# Reading a Nanobody Interface with Rof

A proline sits in a β-strand of Rof, a transcriptional antiterminator from Amphritea. It is an unusual place for one, since proline lacks the backbone NH that strands use to pair. The site around it is built mostly of strands, with nonpolar and charged side chains and several aspartates in the loops. We follow a ranked series of variants of a 121-residue nanobody against this surface, comparing each candidate with the running best. Every structure and outcome here comes from a computer prediction, and none is measured.

The target: MSEYIPIQCGLHDSYELACIRNLVDKVIWRGDDGQIHRHKLRFLTIEIKDGGEYLVAADQDGIPFHIRLDRIESMPPGHQKA

The starting nanobody: QVQLVETGGGLVQPGGSLRLSCTASGFPIIEYFMNWVRQAPGKGLEWLSSIYGINNIILYADSVKGRFTISRDNAKNTLYLQMNSLQPDDTAVYFCAKYEYHPTGGSSSYWGQGTQVTVSS

The two are predicted to dock like this:
Amino acid sequence: MSEYIPIQCGLHDSYELACIRNLVDKVIWRGDDGQIHRHKLRFLTIEIKDGGEYLVAADQDGIPFHIRLDRIESMPPGHQKA
Amino acid sequence: QVQLVETGGGLVQPGGSLRLSCTASGFPIIEYFMNWVRQAPGKGLEWLSSIYGINNIILYADSVKGRFTISRDNAKNTLYLQMNSLQPDDTAVYFCAKYEYHPTGGSSSYWGQGTQVTVSS
């Protein structure tokens, strides 16, 4: 299990807000296979387990995704990167 | 071994109600997205509702929001779907499904054999 590297507090806050608002947006991340994945997902919650933080989200067909926050390459909804 | 068994289907008149049950074995349902999905005659699969985690995260498809209620009894490892105000368009085989999360974007799913719900006068 690779070690989780905490993301910046501002990014974390933006993910929490997106979950509270149940926003839908495109999420781009690098999987354990080294490939880039892209899905339109509804933000549900942040889970902390095994020393890492995960976005819990689902697509329009109810298929769940648990994505480590430090592997997400897209911006959370409403966050502007300087 | 993962098993899911749906019960509670049957014939009901329009406006009526049914409660479906899904008993799971081989895994604890609180740890996974548990889902109800249906397939109407001649149609594809339609996701209806999901429930997940100790915080009871619940999702509904727009087509059933307000009429269907998902719930579970974690001690009995049983998932429920309360269906109210049933209409002929709700006629379908209803399936209970367990989705297994995968961080690369794929997921595994296990399905029961389904239970028939028929809404007819």

Numbering is sequential along each chain and follows no antibody scheme.

## CDR3 and the target's strands

Is a candidate with the CDR3 mutations P103D and G106V worse at binding Rof than the starting design? No, it is predicted to be far better. The start has no reliable placement on the target, whereas this candidate settles into one. Binder D103 lies against target G31, D32 and I67. Its backbone hydrogen-bonds to target W29 and to the backbone of target H66, while its side chain bonds to the backbone of D32, despite the like charge nearby. Binder V106 covers target I63 and P64.

Replacing proline frees a backbone NH, and replacing glycine adds nonpolar surface, so either mutation could contribute. Both are carried forward in the running best.

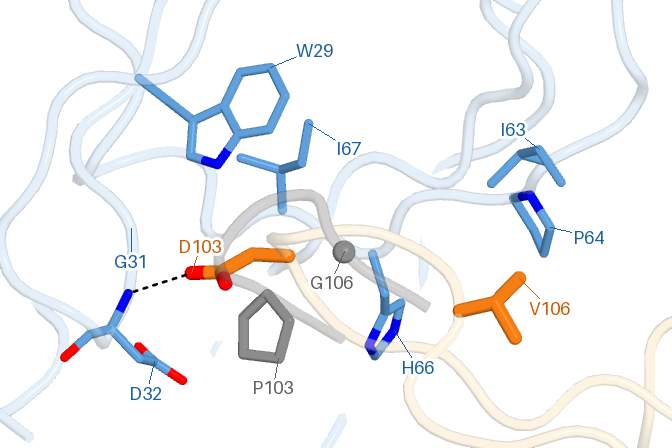
P103D and G106V, with old side chains in gray, new ones in orange, and target W29, G31, D32, I63, P64, H66 and I67 in blue. Only one of the repeated predictions is pictured each time, with dashes for its possible hydrogen bonds; the description keeps to bonds found in a majority of the models.

What do Y99F and T104Y, also in CDR3, do to affinity? They lower it, in the prediction. Binder Y99 rests on target P64, but phenylalanine, which lacks only the hydroxyl, finds no lasting contact. Binder Y104 keeps threonine's contact with target H37 and also reaches target D33. Elsewhere the loop loosens: binder H102 loses its backbone bond with target H66, binder D103 leaves target I67, and binder V106 leaves P64. Either mutation could be responsible.

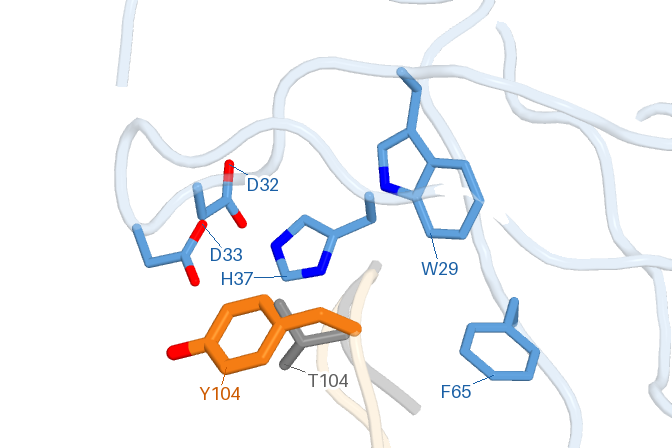
T104Y beside target W29, D32, D33, H37 and F65.

## CDR1, CDR2 and their CDR3 neighbours

Help me check this one: does N35Y in CDR1 make a better binder than the running best? No, it is expected to make a poorer one. Binder N35 only grazes target G62, and the larger tyrosine makes no consistent contact at all. Binder Y99 gains a contact with target I63, which suggests that the new ring nudges its neighbours without itself adding to the interface.

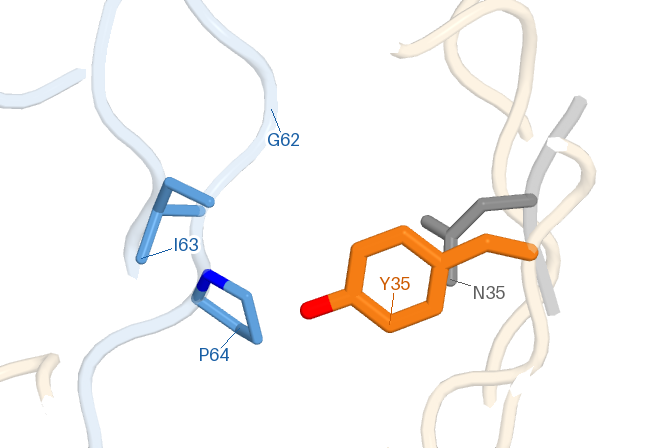
N35Y near target G62, I63 and P64.

Is the candidate with Y99V and H102L worse at binding than the running best? Yes, it is predicted to be much worse, and it cannot be placed with confidence. In the running best, binder Y99 meets target P64 and binder H102 pairs backbones with target H66. Valine may be too short to reach the proline, while leucine could in principle keep a backbone bond, but the two effects are not separated here.

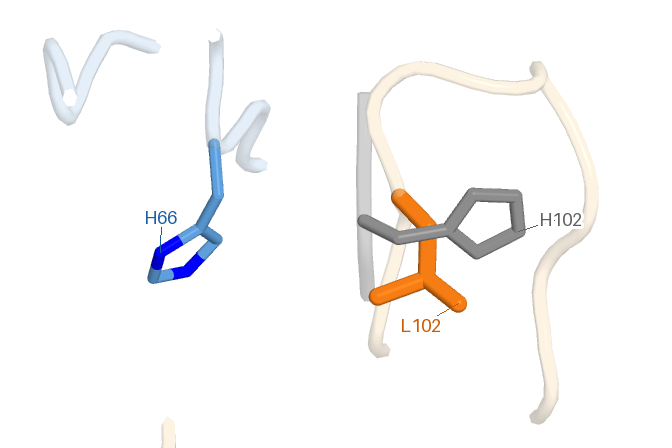
H102L beside target H66.

What happens to affinity with F33I in CDR1 and G105R in CDR3? The computed affinity falls steeply, and no dependable complex emerges. Binder F33 lies on a nonpolar patch formed by target L44, V56 and P64, while binder G105 skims target I63, P64 and F65. Isoleucine gives up a broad, flat ring, and arginine brings bulk and charge where there is no side chain to begin with. Either could upset the fit.

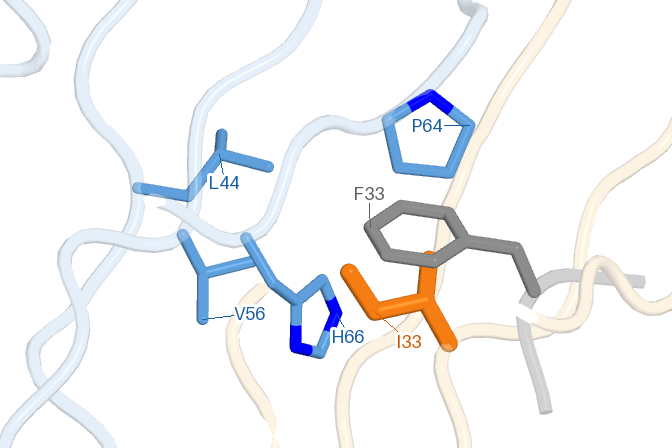
F33I with target L44, V56, P64 and H66.

Would you judge F33Y alone a better binder than the running best? It is modelled as a far poorer one. The tyrosine keeps target P64 but loses target L44 and V56. In CDR3, binder H102 loses its backbone bond with target H66, and binder D103 its contact with target I67. The only addition is a hydroxyl at the ring's tip, so a plausible reading is that this patch has no suitable place for a polar group at that exact spot.

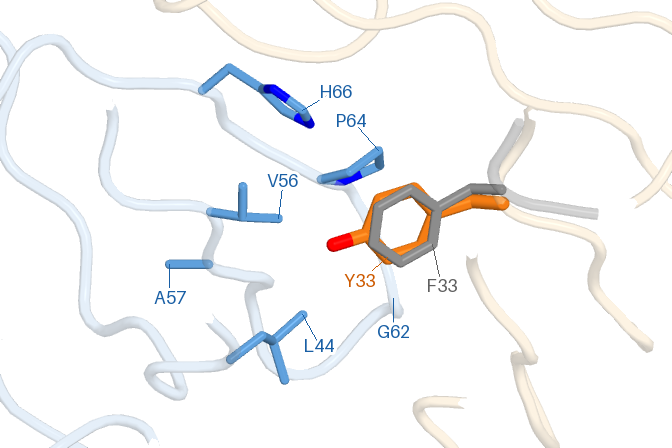
F33Y among target L44, V56, G62, P64 and H66.

Does a candidate with I57S in CDR2 and Y99N in CDR3 bind worse than the running best? Yes, far worse by prediction, with no trustworthy bound arrangement. Binder I57 ordinarily sits against target L44 and T45, and binder Y99 against target P64. Both become smaller polar residues, which probably strips away packing surface in two places at once.

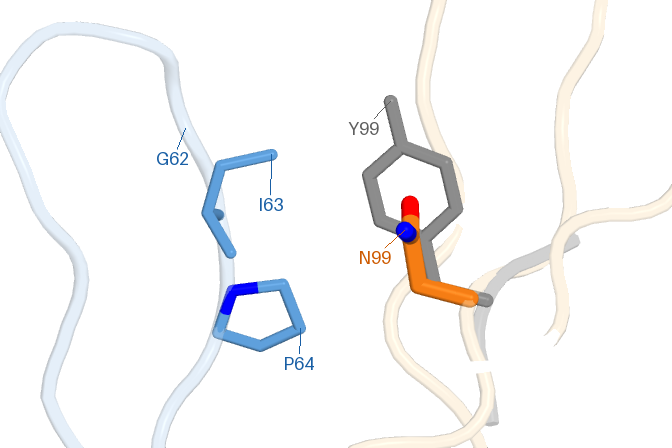
Y99N near target G62, I63 and P64.

What do S50R in CDR2 and G105S in CDR3 do to the nanobody's affinity? They cut the predicted affinity sharply and leave its position uncertain. Binder S50 just brushes target G62, and binder G105 lies lightly along target I63, P64 and F65. A light contact need not mean spare room. Arginine may crowd the interface, or serine may disturb a turn that relies on glycine's flexibility.

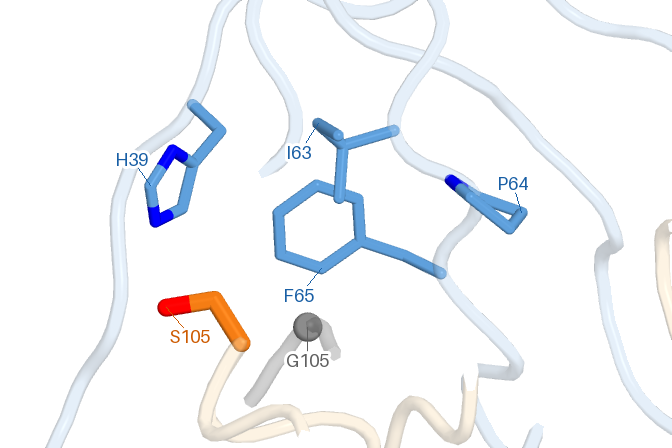
G105S with target H39, I63, P64 and F65.

## Along CDR3 and across to CDR2

Check another with me: do H102T and S107A give a better binder than the running best? No, the two are predicted to be on par. Binder T102 makes the same backbone bond with target H66 as histidine does, which is reasonable for a bond that uses no side-chain atoms. Neither serine nor alanine at binder position 107 stays in touch with Rof. Binder V106 loses target P64 at no evident net cost, and the running best stays as it is.

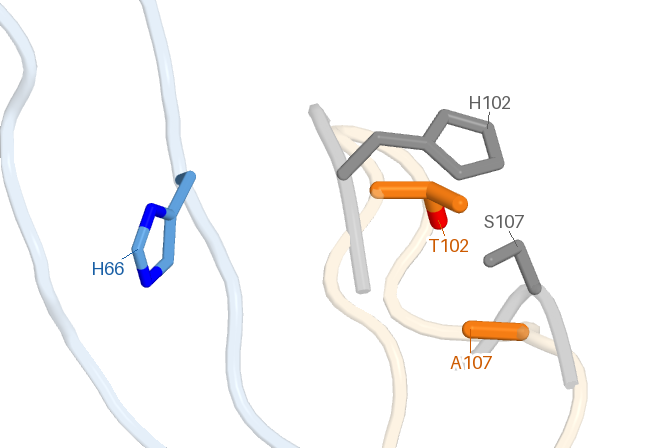
H102T and S107A, shown with target H66.

Is the candidate carrying L59D in CDR2 and Y99R in CDR3 worse at binding? Yes, it is computed to be far worse than the running best, with no clear placement. Binder L59 normally meets target L44, leucine against leucine, and binder Y99 meets target P64. Both mutations put a charge opposite a nonpolar partner, and the expense of taking charges out of water is a likely explanation.

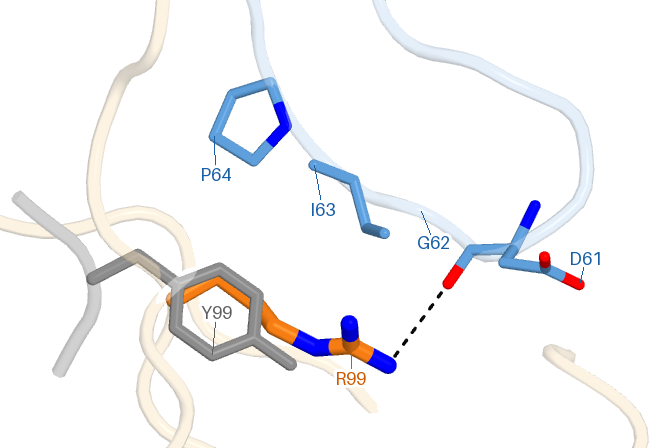
Y99R near target D61, G62, I63 and P64.

What does D103F do to affinity? It lowers the predicted affinity. Aspartate's hydrogen bonds to target W29, D32 and H66 vanish, and phenylalanine makes only glancing contact with the last two. Binder V106 also comes away from target I63 and P64, although binder Y99 picks up I63. The large ring apparently cannot sit where the short polar side chain does, and the loop shifts.

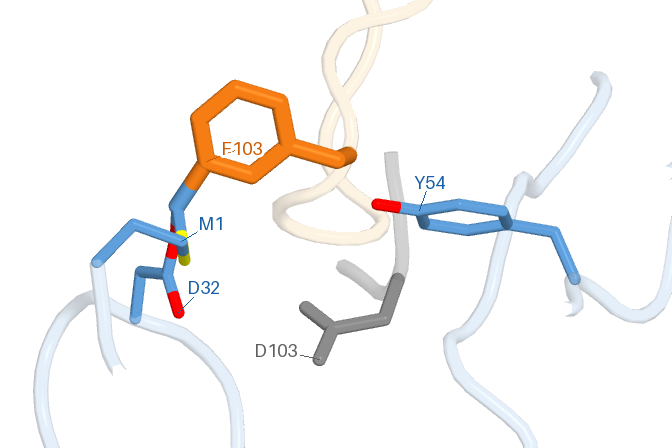
D103F with target M1, D32 and Y54, the old binder laid onto the new pose.

## The surface around target L44 and E47

Can you tell me whether Y52I, in CDR2, makes a better binder than the running best? It is predicted to make a far poorer one. Binder Y52 lies against target E47 and hydrogen-bonds to it. Isoleucine has neither the ring nor the hydroxyl, and the candidate has no convincing position on Rof, so the loss may reflect either feature or both.

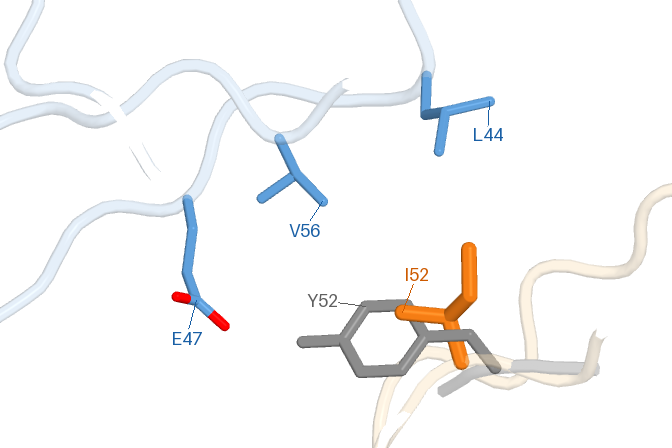
Y52I with target L44, E47 and V56.

Is the Y52F candidate worse at binding than the running best? Yes, it is modelled as worse. Phenylalanine rests on target V56 and gives up both the packing and the hydrogen bond with target E47. The setback is smaller than with isoleucine, which suggests that the ring helps to seat the binder and the hydroxyl adds a useful link to the glutamate.

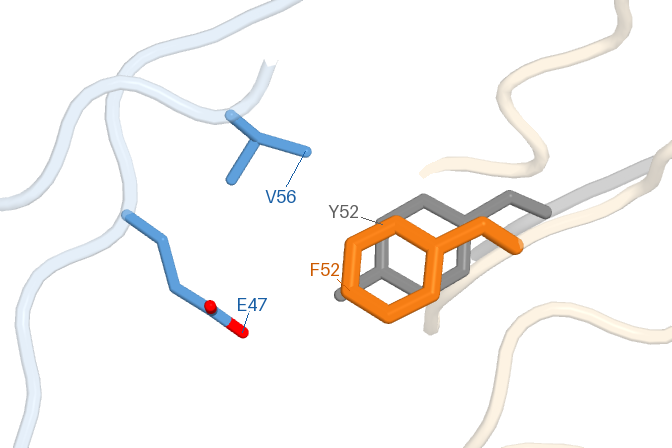
Y52F beside target E47 and V56.

How does I57Y affect affinity? The expected affinity drops a long way. Like isoleucine, the tyrosine lies against target L44 and T45, and it even adds a hydrogen bond to T45. The contacts do not explain this result, a reminder that an extra hydrogen bond guarantees nothing.

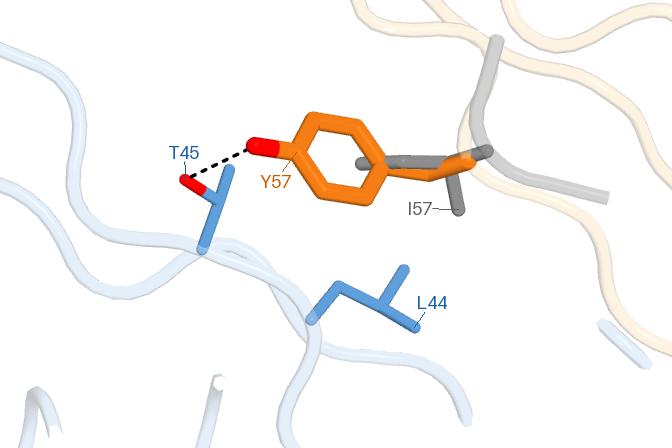
I57Y beside target L44 and T45.

And what is your verdict on F33W: is it a better binder than the running best? Yes, it is predicted to be better. Binder W33 keeps target L44 and P64, gives up target V56 and forms a hydrogen bond to target H66, which binder Y52 now touches too. CDR3 gives some ground: binder Y101 leaves P64, binder H102 loses its backbone bond with H66, and binder D103 leaves target I67.

Tryptophan offers a wider aromatic face and carries its hydrogen-bond donor within the ring system, which may suit this patch better than tyrosine's projecting hydroxyl. F33W joins the running best.

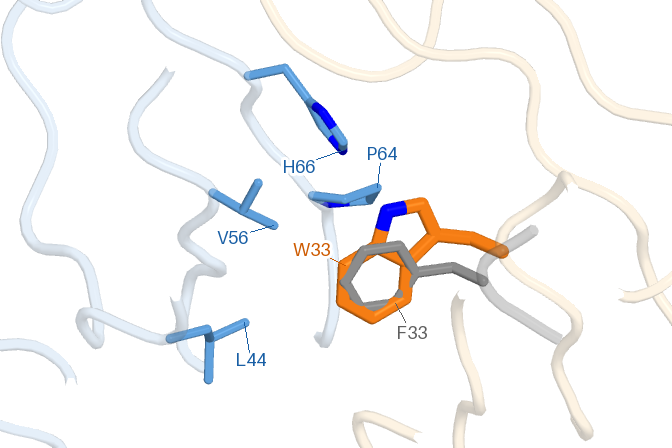
F33W among target L44, V56, P64 and H66.

## Around target D32 and H66

Do Y52H and D103V make binding worse than in this new running best? Yes, the prediction is far worse, with no reliable complex. Binder Y52 bonds to target E47 and lies on target V56 and H66, and the shorter histidine may not span these partners. Valine at binder position 103 cannot make aspartate's side-chain bond to the backbone of target D32. We cannot divide the loss between them.

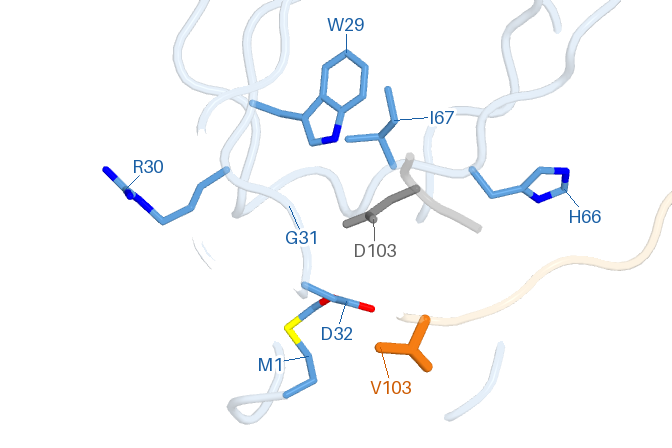
D103V, with the variant laid onto the earlier design's pose, near target W29, G31, D32, H66 and I67.

What does D103P, a return to the starting residue, do to affinity? It greatly lowers the computed affinity. Proline still touches target D32, but the hydrogen bonds to target W29 and D32 disappear, as does the contact with target G31. Proline has no polar side chain or backbone NH, and it restricts the loop's shape, any of which may matter. Since binder V106 and W33 remain, this candidate shows that position 103 counts in its own right.

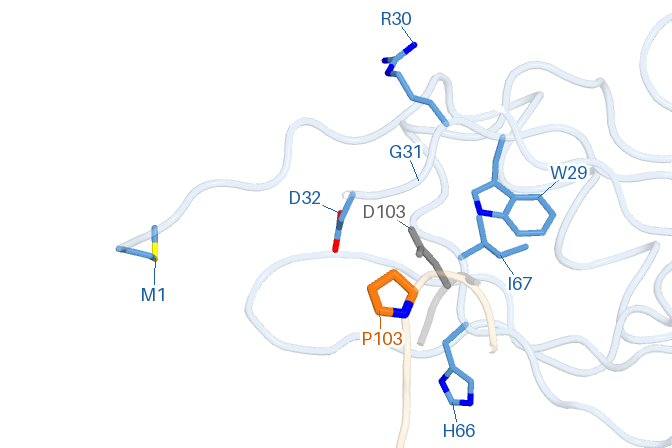
D103P near target W29, G31, D32, H66 and I67.

Lend me your judgment on Y101M in CDR3: is it a better binder than the running best? Yes, it is predicted to be the better binder. Binder Y101 touches target H66, whereas methionine reaches both H66 and target P64. Binder H102 regains its backbone bond with H66. Binder W33 trades its hydrogen bond to H66 for one to the backbone of target G62 and adds a contact with target A58, while binder Y52 leaves H66. A slim, flexible side chain may fit beside the tryptophan more easily than a second ring does. Y101M is kept.

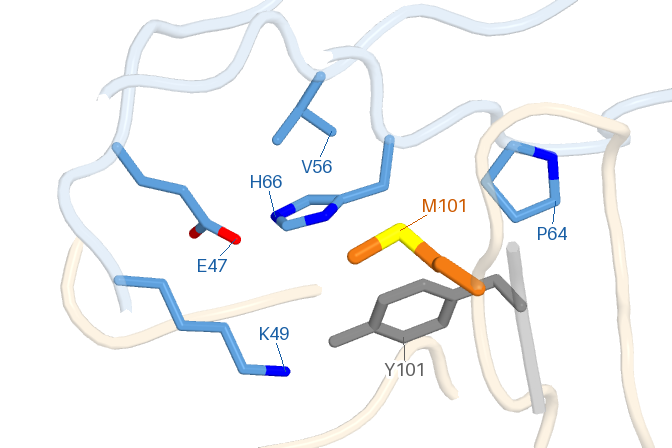
Y101M with target E47, V56, P64 and H66.

## The whole interface

The best design overall carries F33W, Y101M, P103D and G106V. It is predicted to bind far better than the start, with a confidently modelled interface.

Its sequence: QVQLVETGGGLVQPGGSLRLSCTASGFPIIEYWMNWVRQAPGKGLEWLSSIYGINNIILYADSVKGRFTISRDNAKNTLYLQMNSLQPDDTAVYFCAKYEMHDTGVSSSYWGQGTQVTVSS

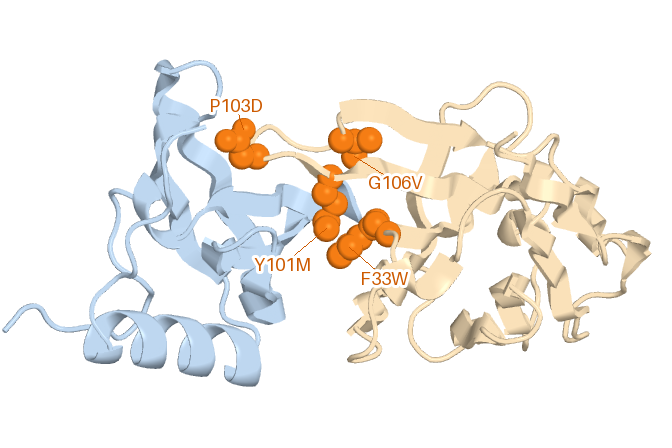
The whole final complex, with Rof in pale blue, the nanobody in pale orange, and the side chains that differ from the start as orange spheres.

So what does Rof want from a binder? The predictions favor nonpolar cover over target P64 and L44. Binder W33 touches both, binder Y99, M101 and V106 gather around the proline, and binder I57 and L59 meet the leucine. Tryptophan is the best residue tried at 33, and in its company methionine outdoes tyrosine at 101. Framework W47 of the binder adds contact with target D61 and G62. The case for binder L59, Y99 and V106 is less direct, because none is changed alone.

The predictions also favor two well-placed polar side chains. One is tyrosine at binder position 52, offering a ring and a hydroxyl to target E47. The other is aspartate at binder position 103, which in the final model bonds to target W29, D32 and H66 and forms a salt bridge with target R71, perhaps offsetting the like charge of D32. Binder positions 102 and 107 look more forgiving, accepting threonine and alanine together while the backbone pairing with H66 survives.

In the binder, the predictions argue against proline or phenylalanine at 103, tyrosine at 33, 35 or 57, and isoleucine or phenylalanine at 52. More tentatively, since the evidence comes from paired mutations, they favor keeping 50 and 105 small and keeping charged or small polar side chains away from target L44 and P64.